# Antibody Fv design against a Spirochaetales helix-turn-helix transcriptional regulator

Target sequence: MSYQKDFIANLKYYRSQKGYSQAKLAEACNCQPGTIGCIECGRQFPSFELLFKISDVLEINPADLFLRNASNSLFETRKIMQDEFVAYVENFVKEKF

Starting Fv, numbered sequentially along each chain: VH: EVQLVESGGGLVQPGGSLRLSCAASEFSLSYYAMSWVRQAPGKGLEWVSVIRLLGTAYYADSVKGRFTISRDNSKNTLYLQMNSLRAEDTGVYYCARTYRGYLEYWGQGTLVTVSS VL: DIQMTQSPSSLSASVGDRVTITCQASQDINNNVNWYQQKPGKAPKLLIFDASSLETGVPSRFSASGSGTDFTFTISSLQPEDIATYYCHQDYGPPRTFGQGTRLEIK

Modelled complex:
């Protein structure tokens, strides 16, 4: 819904900023040529594996794809979310295991 | 605030080896691409290597086959293994947190001197 | 490999002057150009990414523009603390090459 809409908007934003077509990103992620197009039109969600491949290829934090208003983003908010969220999750996992 | 601290530089003879370390704090290395950039004395910046989130690495032609970038996520530390060192590898080596290809945060660098 | 040709290699200007540095890519790299400042004896610092976007905490006297192959970096009113070498950098693809740098001095 709005969650999926935010993801689609972010994916388009970061892909376009890198200069990648949908087909070029699909090739770089080693997925079927139409897969990025289907995700961006809302017909499917990426697997977690594909989510991480997309983030790897674009050299972004996976969390960036879920930030609200990334296309108009306050880059300060992105950095706070990335640093605080990742640190919290990592510390929580270490403390419990 | 994000900090990157390089270590492991020093004086080494040609043909020798060094392993550089870059300790990261206030963020997890596992979610960022990380790069090494070097600077020969009195010269400009030279891109050396990048390692992406899933471990794919790229190298400048001048260091391919001799240098290996790696990370240990459990220690939050980036490494550069430098083998078969040459005089032209002399310089300050910086690690940098990489985002969409650009180098957001840099360490203060560690000096590598390759000389007989 | 993508070559970044930066101009001038050095320049001298007075406090308050407008300073312009250019960078030309050997191929179309869209907006994949970044600008770094390196003060004497210090590590480089990111000023501008994506050709024109100002990094957090960077003074507004710094700006940049361009796309494709031709890129411009400007300091609108030079300050004493702006003594540094400035580098353009392309991140279109590995290898992610730098321009040769512009050493800026205050008269």
């Amino acid at each position: 819904m709005s969650y999926q809409k935010d993801f689609i908007a972010n994916l388009k934003y970061y892909r376009s900023q890198k200069g990648y077509s949908q087909a070029k990103l699909a090739e770089a992620c080693n997925c079927q040529p139409g897969t990025i197009g289907c995700i961006e039109c809302g017909r499917q969600f990426p697997s977690f594996e594909l989510l991480f491949k997309i983030s790897d290829v674009l050299e972004i934090n996976p969390a960036d794809l879920f930030l609200r208003n990334a296309s108009n983003s306050l880059f300060e908010t992105r950095k706070i979310m990335q640093d605080e969220f990742v640190a919290y999750v990592e510390n929580f996992v270490k403390e419990k295991f | 605030e994000v900090q990157l601290v390089e270590s492991g530089g020093g004086l080494v003879q040609p043909g020798g080896s060094l392993r550089l370390s870059c300790a990261a704090s206030e963020f997890s290395l596992s979610y960022y691409a990380m790069s090494w950039v070097r600077q020969a004395p009195g010269k400009g910046l030279e891109w050396v290597s990048v390692i992406r989130l899933l471990g794919t690495a790229y190298y400048a032609d001048s260091v391919k086959g001799r240098f290996t970038i790696s990370r240990d996520n459990s220690k939050n530390t980036l490494y550069l293994q430098m083998n078969s060192l040459r005089a032209e590898d002399t310089g300050v080596y910086y690690c940098a947190r990489t985002y969409r290809g650009y180098l957001e945060y840099w360490g203060q660098g560690t000096l590598v001197t390759v000389s007989s | 490999d993508i070559q970044m040709t930066q101009s001038p290699s050095s320049l001298s200007a007075s406090v308050g002057d407008r300073v312009t540095i250019t960078c030309q890519a050997s191929q179309d790299i869209n907006n994949n150009v970044n600008w770094y400042q390196q003060k004497p004896g210090k590590a480089p610092k990111l000023l501008i990414f994506d050709a024109s976007s100002l990094e957090t905490g960077v003074p507004s006297r710094f700006s940049a523009s361009g796309s494709g192959t031709d890129f411009t970096f400007t300091i609108s009113s030079l300050q004493p603390e702006d003594i540094a070498t400035y580098y353009c950098h392309q991140d279109y693809g590995p290898p992610r090459t730098f321009g040769q740098g512009t050493r800026l001095e205050i008269k």

All structures and binding effects here are model predictions, and experiments could show otherwise.

## The VH loops and their VL neighbours

The first candidate is VH Arg100Tyr with VL Thr56Ser/Arg96Asn. VH Arg100 packs against target Tyr14 and Ile60, VL Thr56 grazes target Glu76, and VL Arg96 forms a salt bridge with target Glu59. Binding is predicted to hold steady versus the starting design, which remains the current lead. VH Tyr100 adds contacts with target Gln17, Lys18 and Phe75, while both VL positions disengage, so gains and losses may cancel.

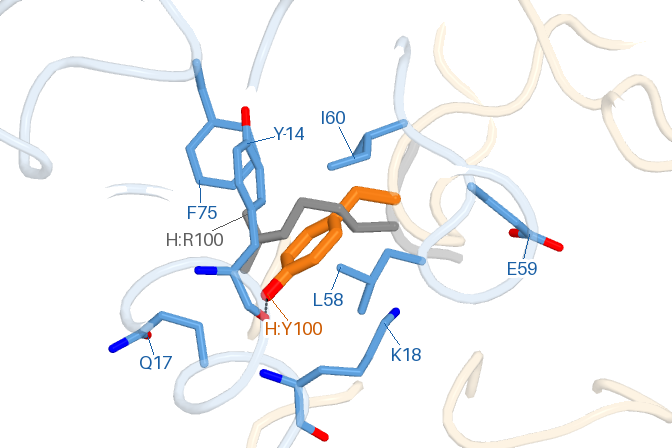
VH Arg100Tyr near target Tyr14, Lys18 and Ile60, with the old side chain gray, the new one orange and target residues blue. Dashes in these pictures mark polar contacts in a single prediction; a bond that most other predictions lack is treated as absent in the text.

VH Tyr31Phe/Arg100Lys alters the ring resting on target Val86 and the arginine lying against target Tyr14 and Ile60. Against the current lead, this variant ties on predicted affinity and is set aside. VH Phe31 moves to target Pro62, and VH Lys100 keeps the old packing while hydrogen bonding to target Gln17. Such conservative changes seem only to trade contacts.

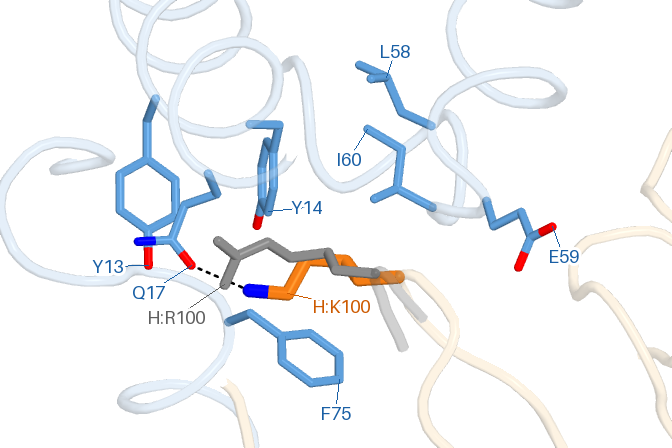
VH Arg100Lys beside target Tyr14, Gln17 and Ile60.

Next comes VH Tyr99Leu with VL Asn32Tyr. VH Tyr99 packs against target Ile60, Asp64 and Arg78 and hydrogen bonds to Asp64, while VL Asn32 only brushes target Gln17 and Lys18. The pair is a large predicted loss for binding and is dropped. No reliable complex emerges. Leucine may suit those charged neighbours poorly, or the added tyrosine may crowd the interface.

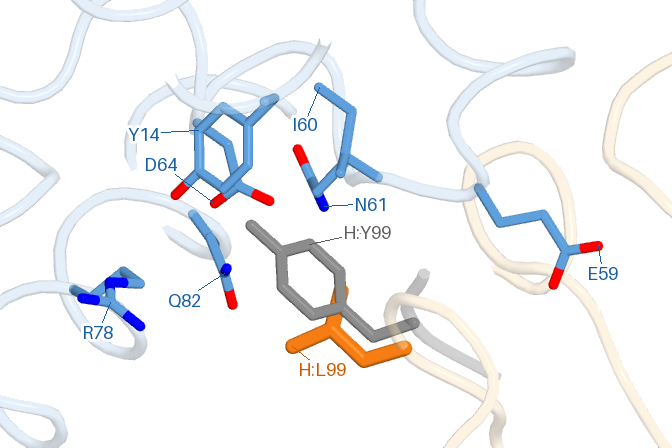
VH Tyr99Leu with target Ile60, Asp64 and Arg78.

VH Tyr31Phe/Leu53Ser/Tyr99His changes the residues that touch, respectively, target Val86, Asp56, and the Ile60, Asp64 and Arg78 patch. The result is predicted to be a better binder and becomes the current lead. VH Phe31 packs against target Pro62, Glu90 and Val93, VH Ser53 keeps a backbone hydrogen bond to target Asp56, and VH His99 rests on target Ile60. Smaller polar side chains may let the loops settle better, though no single change can be credited.

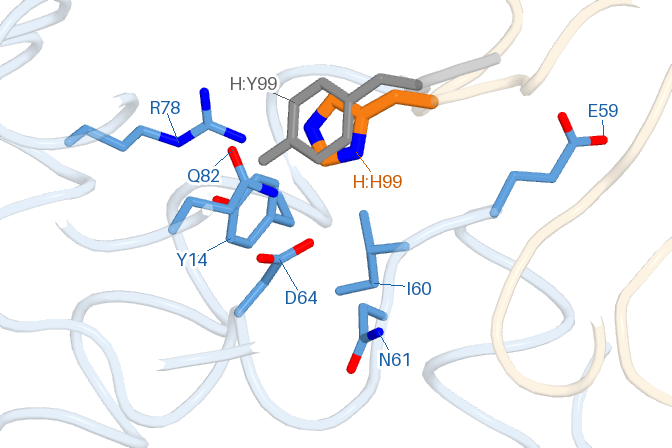
VH Tyr99His with target Ile60, Asp64 and Arg78.

VH Arg100Asn with VL Asn30Leu replaces the arginine on target Tyr14 and Ile60 and an asparagine with no stable partner. When both are applied, predicted binding goes up, and they are carried forward. VH Asn100 retains the packing and the main-chain hydrogen bond with target Glu59, and adds hydrogen bonds to target Gln17 and Lys18. VL Leu30 packs against target Gln17. A compact, neutral amide plausibly suits the neighbourhood of a lysine, but the leucine may contribute too.

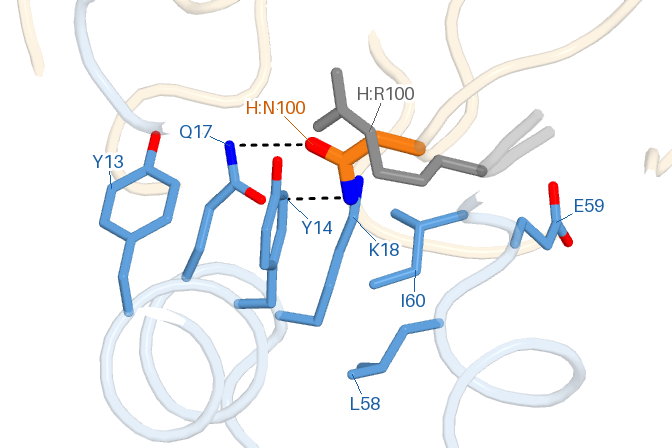
VH Arg100Asn among target Tyr14, Gln17, Lys18 and Glu59.

## Around target Lys18 and Phe75

VH Glu104Ser with VL Asp91Ser removes two acids. VH Glu104 by now barely reaches target Arg78, while VL Asp91 has a salt bridge and a backbone hydrogen bond with target Lys18. Binding is predicted to improve, and this candidate becomes the current lead. VH Ser104 has no lasting contact, and VL Ser91 keeps only the backbone bond. Nearby, VH Asn100 gains a hydrogen bond to target Lys18, VL Asn32 packs against target Gln17, and VL Asp50 bonds to target Tyr13. This polar network may be worth more than the lost salt bridge.

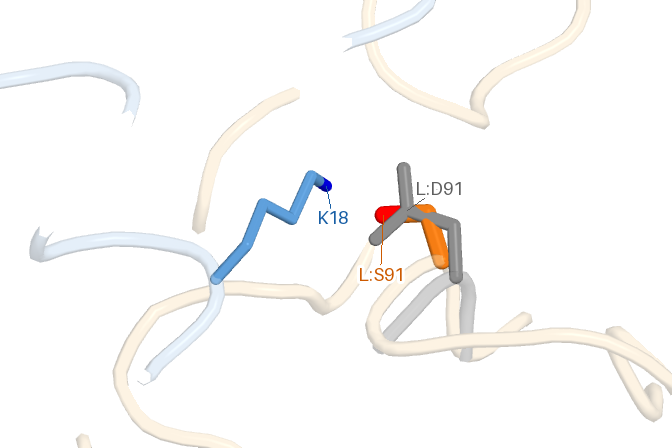
VL Asp91Ser beside target Lys18, with the old binder laid onto the new pose.

VH Ser104Glu with VL Ser53Asn restores the acid at an idle position and replaces a serine resting on target Phe75. Against the current lead, the variant ties on computed affinity and is not kept. VH Glu104 forms salt bridges with target Arg78 and Lys79, and VL Asn53 bonds to target Asn72, but VL Asp50 loses its bond to target Tyr13. The new salt bridges bring no evident net benefit, perhaps because water competes for the charges.

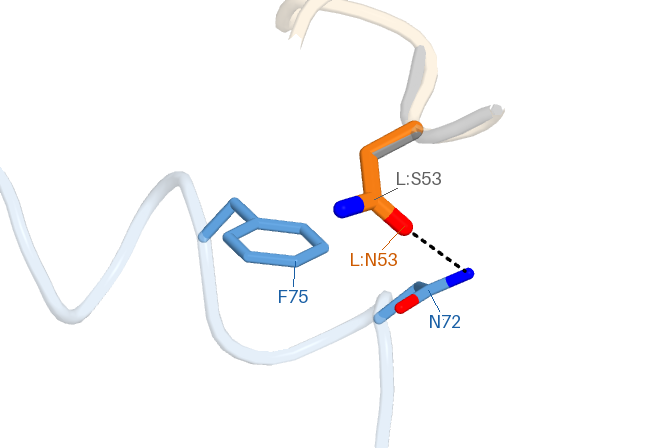
VL Ser53Asn near target Asn72 and Phe75, with the old binder laid onto the new pose.

VL Ser53Arg/Tyr92Phe alters residues packed against target Phe75 and Lys18, respectively. The pair is predicted to be binding-neutral, leaving the current lead in place. VL Arg53 only skims target Ala70 and Ser71, while VL Phe92 covers target Lys18 and Gly19. The tyrosine hydroxyl appears dispensable.

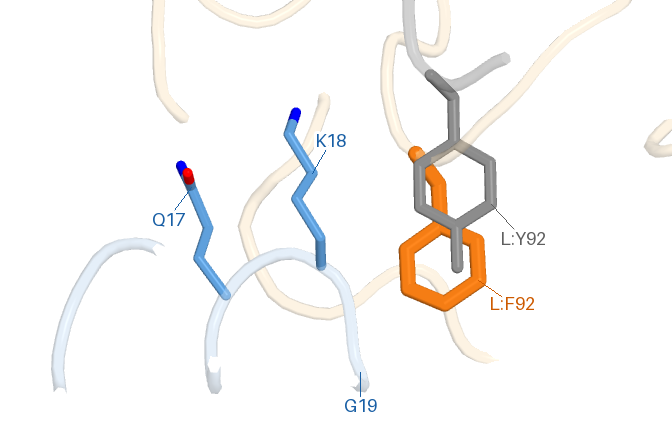
VL Tyr92Phe next to target Lys18 and Gly19.

VH Thr98Leu/Asn100Asp comes with VL Arg96Gly. VH Thr98 grazes target Glu59, VH Asn100 bonds to target Gln17, Lys18 and Glu59, and VL Arg96 pairs with that same glutamate. This is predicted to be a far poorer binder and is discarded. The complex cannot be placed with confidence. Adding an acid near target Glu59 while removing an arginine partner could be unfavorable, though the leucine or the flexible glycine might also disturb the loops.

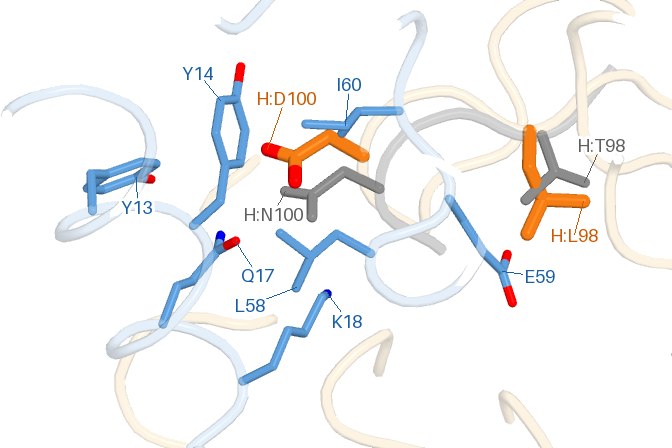
VH Thr98Leu/Asn100Asp near target Gln17, Lys18 and Glu59, with the variant laid onto the earlier design's pose.

VL Ser91Ile/Tyr92Phe changes two residues at target Lys18, the first making a backbone hydrogen bond and the second packing against it. With both applied, predicted binding goes down sharply, so the current lead stands. VL Ile91 hardly meets the lysine, VL Phe92 disengages, and contacts from VH Asn100, VL Leu30 and VL Asn31 are lost. Since VL Phe92 was tolerated earlier, the branched, nonpolar isoleucine is the likelier cause.

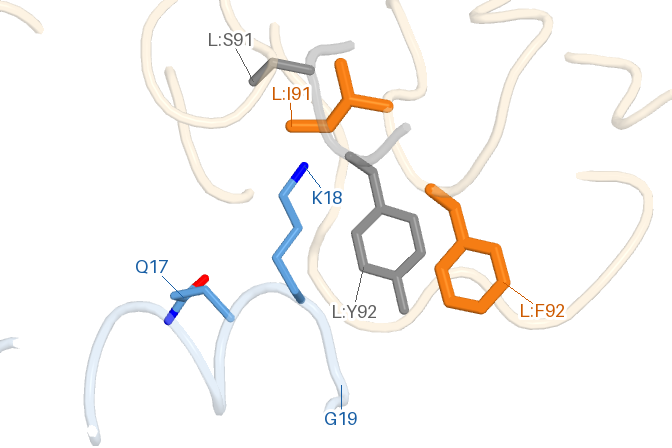
VL Ser91Ile/Tyr92Phe with target Gln17, Lys18 and Gly19.

## The Glu90 and Gln17 sides of the target

In VH Tyr32Gln/Asn100Gln, the outgoing tyrosine packs against and hydrogen bonds to target Glu90, and the asparagine links target Gln17 and Lys18. Binding is predicted to deteriorate, and the changes are dropped. VH Gln32 only brushes target Asn61. VH Gln100 keeps the backbone bonds but loses the side-chain ones, and VL Leu30 and Asn31 slip off target Gln17. Either the missing ring or the longer amide could be responsible.

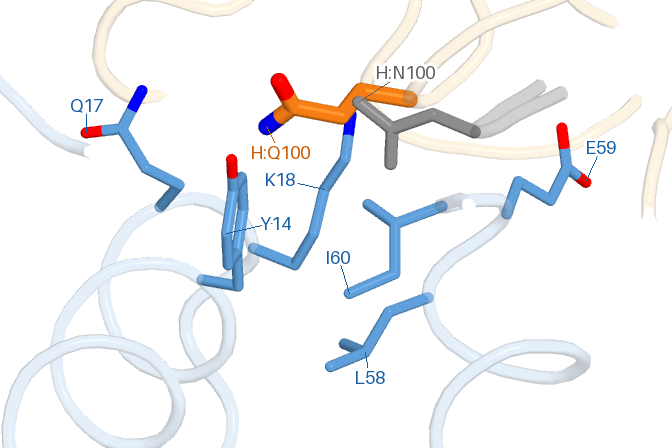
VH Asn100Gln among target Tyr14, Gln17, Lys18 and Ile60.

VH Phe31Asn with VL Asn31Tyr replaces the ring on target Glu90 and Val93 and the amide bonded to target Tyr13 and Gln17. Against the current lead, this variant loses on predicted affinity and is not kept. Neither new residue finds a stable partner. The swaps probably mismatch both sites, putting a small polar group where a ring packed and a bulky ring where an amide fitted.

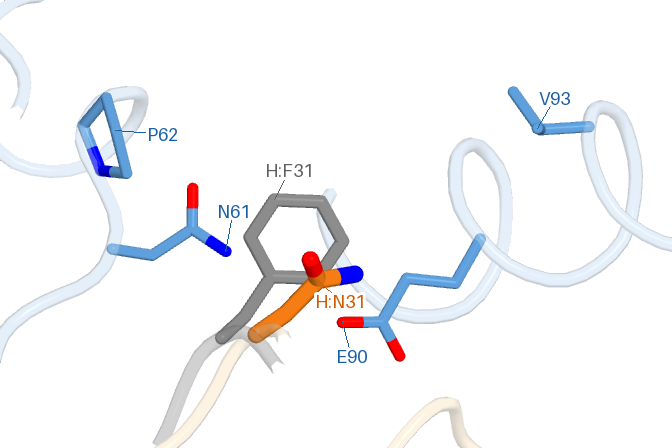
VH Phe31Asn near target Pro62, Glu90 and Val93.

## Target Asp56, Glu59 and Lys18

VH Ser53Met/Asn100Gln is combined with VL Tyr92Arg. VH Ser53 hydrogen bonds to target Asp56, VH Asn100 bonds to target Gln17 and Lys18, and VL Tyr92 lies against that lysine. The set is binding-neutral in the prediction and is not adopted. VH Met53 packs against target Phe52, Asp56 and Pro62, VH Gln100 against target Tyr14, Lys18 and Ile60, and VL Arg92 bonds to the target Lys18 backbone. This may offset the VL contacts again lost at target Gln17. It also hints that VH Tyr32Gln drove the earlier loss.

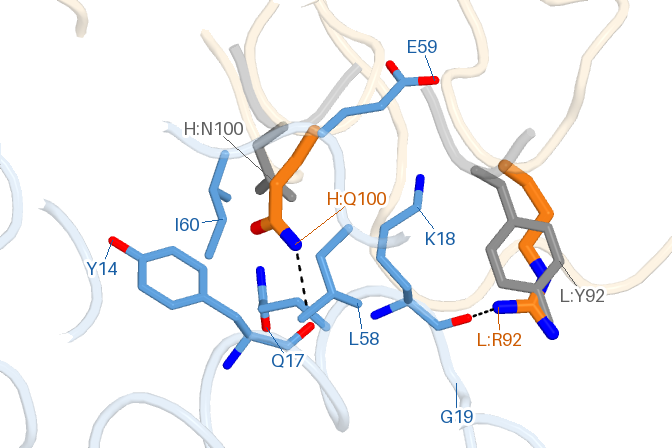
VH Asn100Gln and VL Tyr92Arg around target Tyr14, Gln17 and Lys18.

VH Thr98Val with VL Tyr92Met alters a slight contact with target Glu59 and the packing on target Lys18. The candidate is predicted to be on par with the current lead, which stays. VH Val98 rests on the glutamate and VL Met92 on the lysine. Valine preserves threonine's shape, and methionine apparently covers the lysine about as well as a ring.

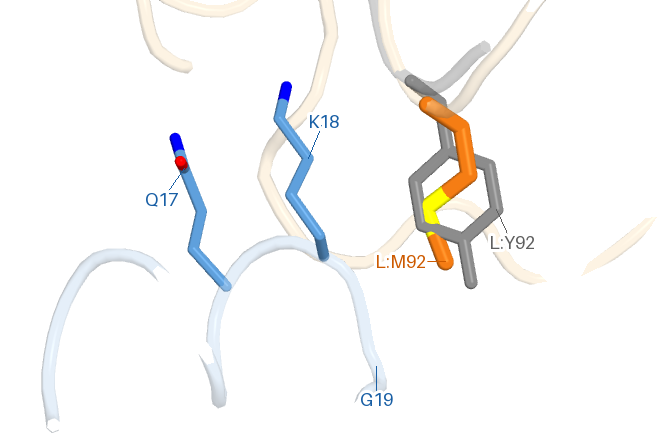
VL Tyr92Met next to target Lys18 and Gly19.

VH Ser53Arg with VL Tyr92Phe changes the serine bonded to target Asp56 and, again, the ring on target Lys18. With these applied, predicted binding stays flat, and neither is kept. VH Arg53 makes no salt bridge and retains only the backbone bond, while VL Phe92 packs against target Lys18 and Gly19. That backbone bond survives every side chain tried at VH 53, which may explain the position's tolerance.

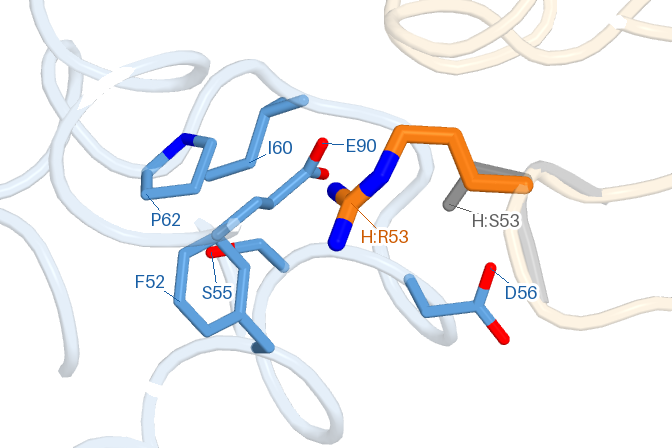
VH Ser53Arg near target Phe52, Asp56 and Pro62, with the old binder laid onto the new pose.

VH Leu54Tyr/Asn100Arg replaces the leucine packed against target Lys53 and Asp56 and the asparagine bonded to target Gln17 and Lys18. Binding is predicted to deteriorate greatly, and the pair is rejected. VH Tyr54 keeps the old contacts and adds target Phe52, while VH Arg100 keeps most of them but lacks the side-chain bond to target Lys18. The contacts do not explain so large a drop, although charge repulsion from the lysine may contribute.

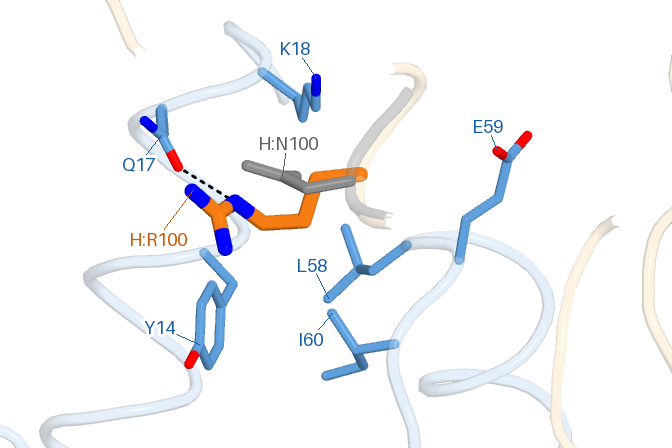
VH Asn100Arg among target Tyr14, Gln17, Lys18 and Ile60.

## What the predictions favor

The best design carries VH Tyr31Phe/Leu53Ser/Tyr99His/Arg100Asn/Glu104Ser and VL Asn30Leu/Asp91Ser. It has a confidently modelled interface and is predicted to bind far better than the start.

Its sequence: VH: EVQLVESGGGLVQPGGSLRLSCAASEFSLSFYAMSWVRQAPGKGLEWVSVIRSLGTAYYADSVKGRFTISRDNSKNTLYLQMNSLRAEDTGVYYCARTHNGYLSYWGQGTLVTVSS VL: DIQMTQSPSSLSASVGDRVTITCQASQDILNNVNWYQQKPGKAPKLLIFDASSLETGVPSRFSASGSGTDFTFTISSLQPEDIATYYCHQSYGPPRTFGQGTRLEIK

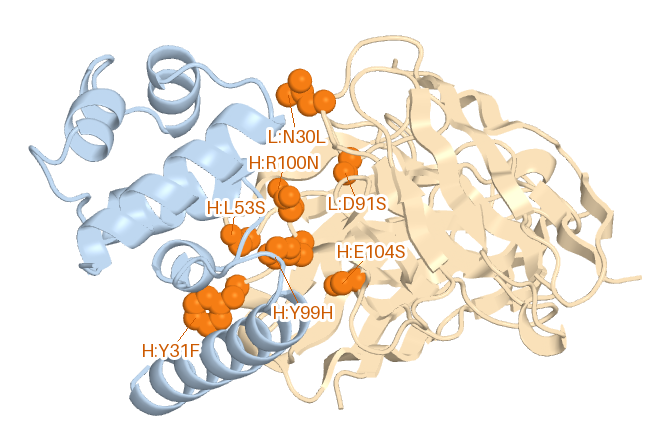
The whole final complex, with the target pale blue, the binder pale orange and side chains that differ from the start as orange spheres.

At target Tyr13, Gln17 and Lys18, the predictions favor compact polar side chains: asparagine at VH 100, VL 31 and VL 32, aspartate at VL 50 and serine at VL 91, with VL Leu30 packing alongside. At target Glu59 they favor a main-chain bond from VH 100, backed by VH Arg52 and VL Arg96. Target Asp56 takes backbone bonds from VH 53 and Leu54, and target Ile60 and Asp64 suit the polar ring of VH His99. At target Glu90 and Val93, aromatic rings at VH 31 and 32 are preferred.

VH 53, VH 104, VL 53 and VL 92 appear tolerant, and extra salt bridges to target Arg78 and Lys79 bring no predicted gain. Because changes always came in groups, the cautions are inferences. The predictions argue against bulky residues at VL 31, 32 and 91, against losing the rings at VH 31, 32 and 99, and against aspartate or arginine in place of VH Asn100, especially with VL Arg96 removed or VH Leu54 enlarged.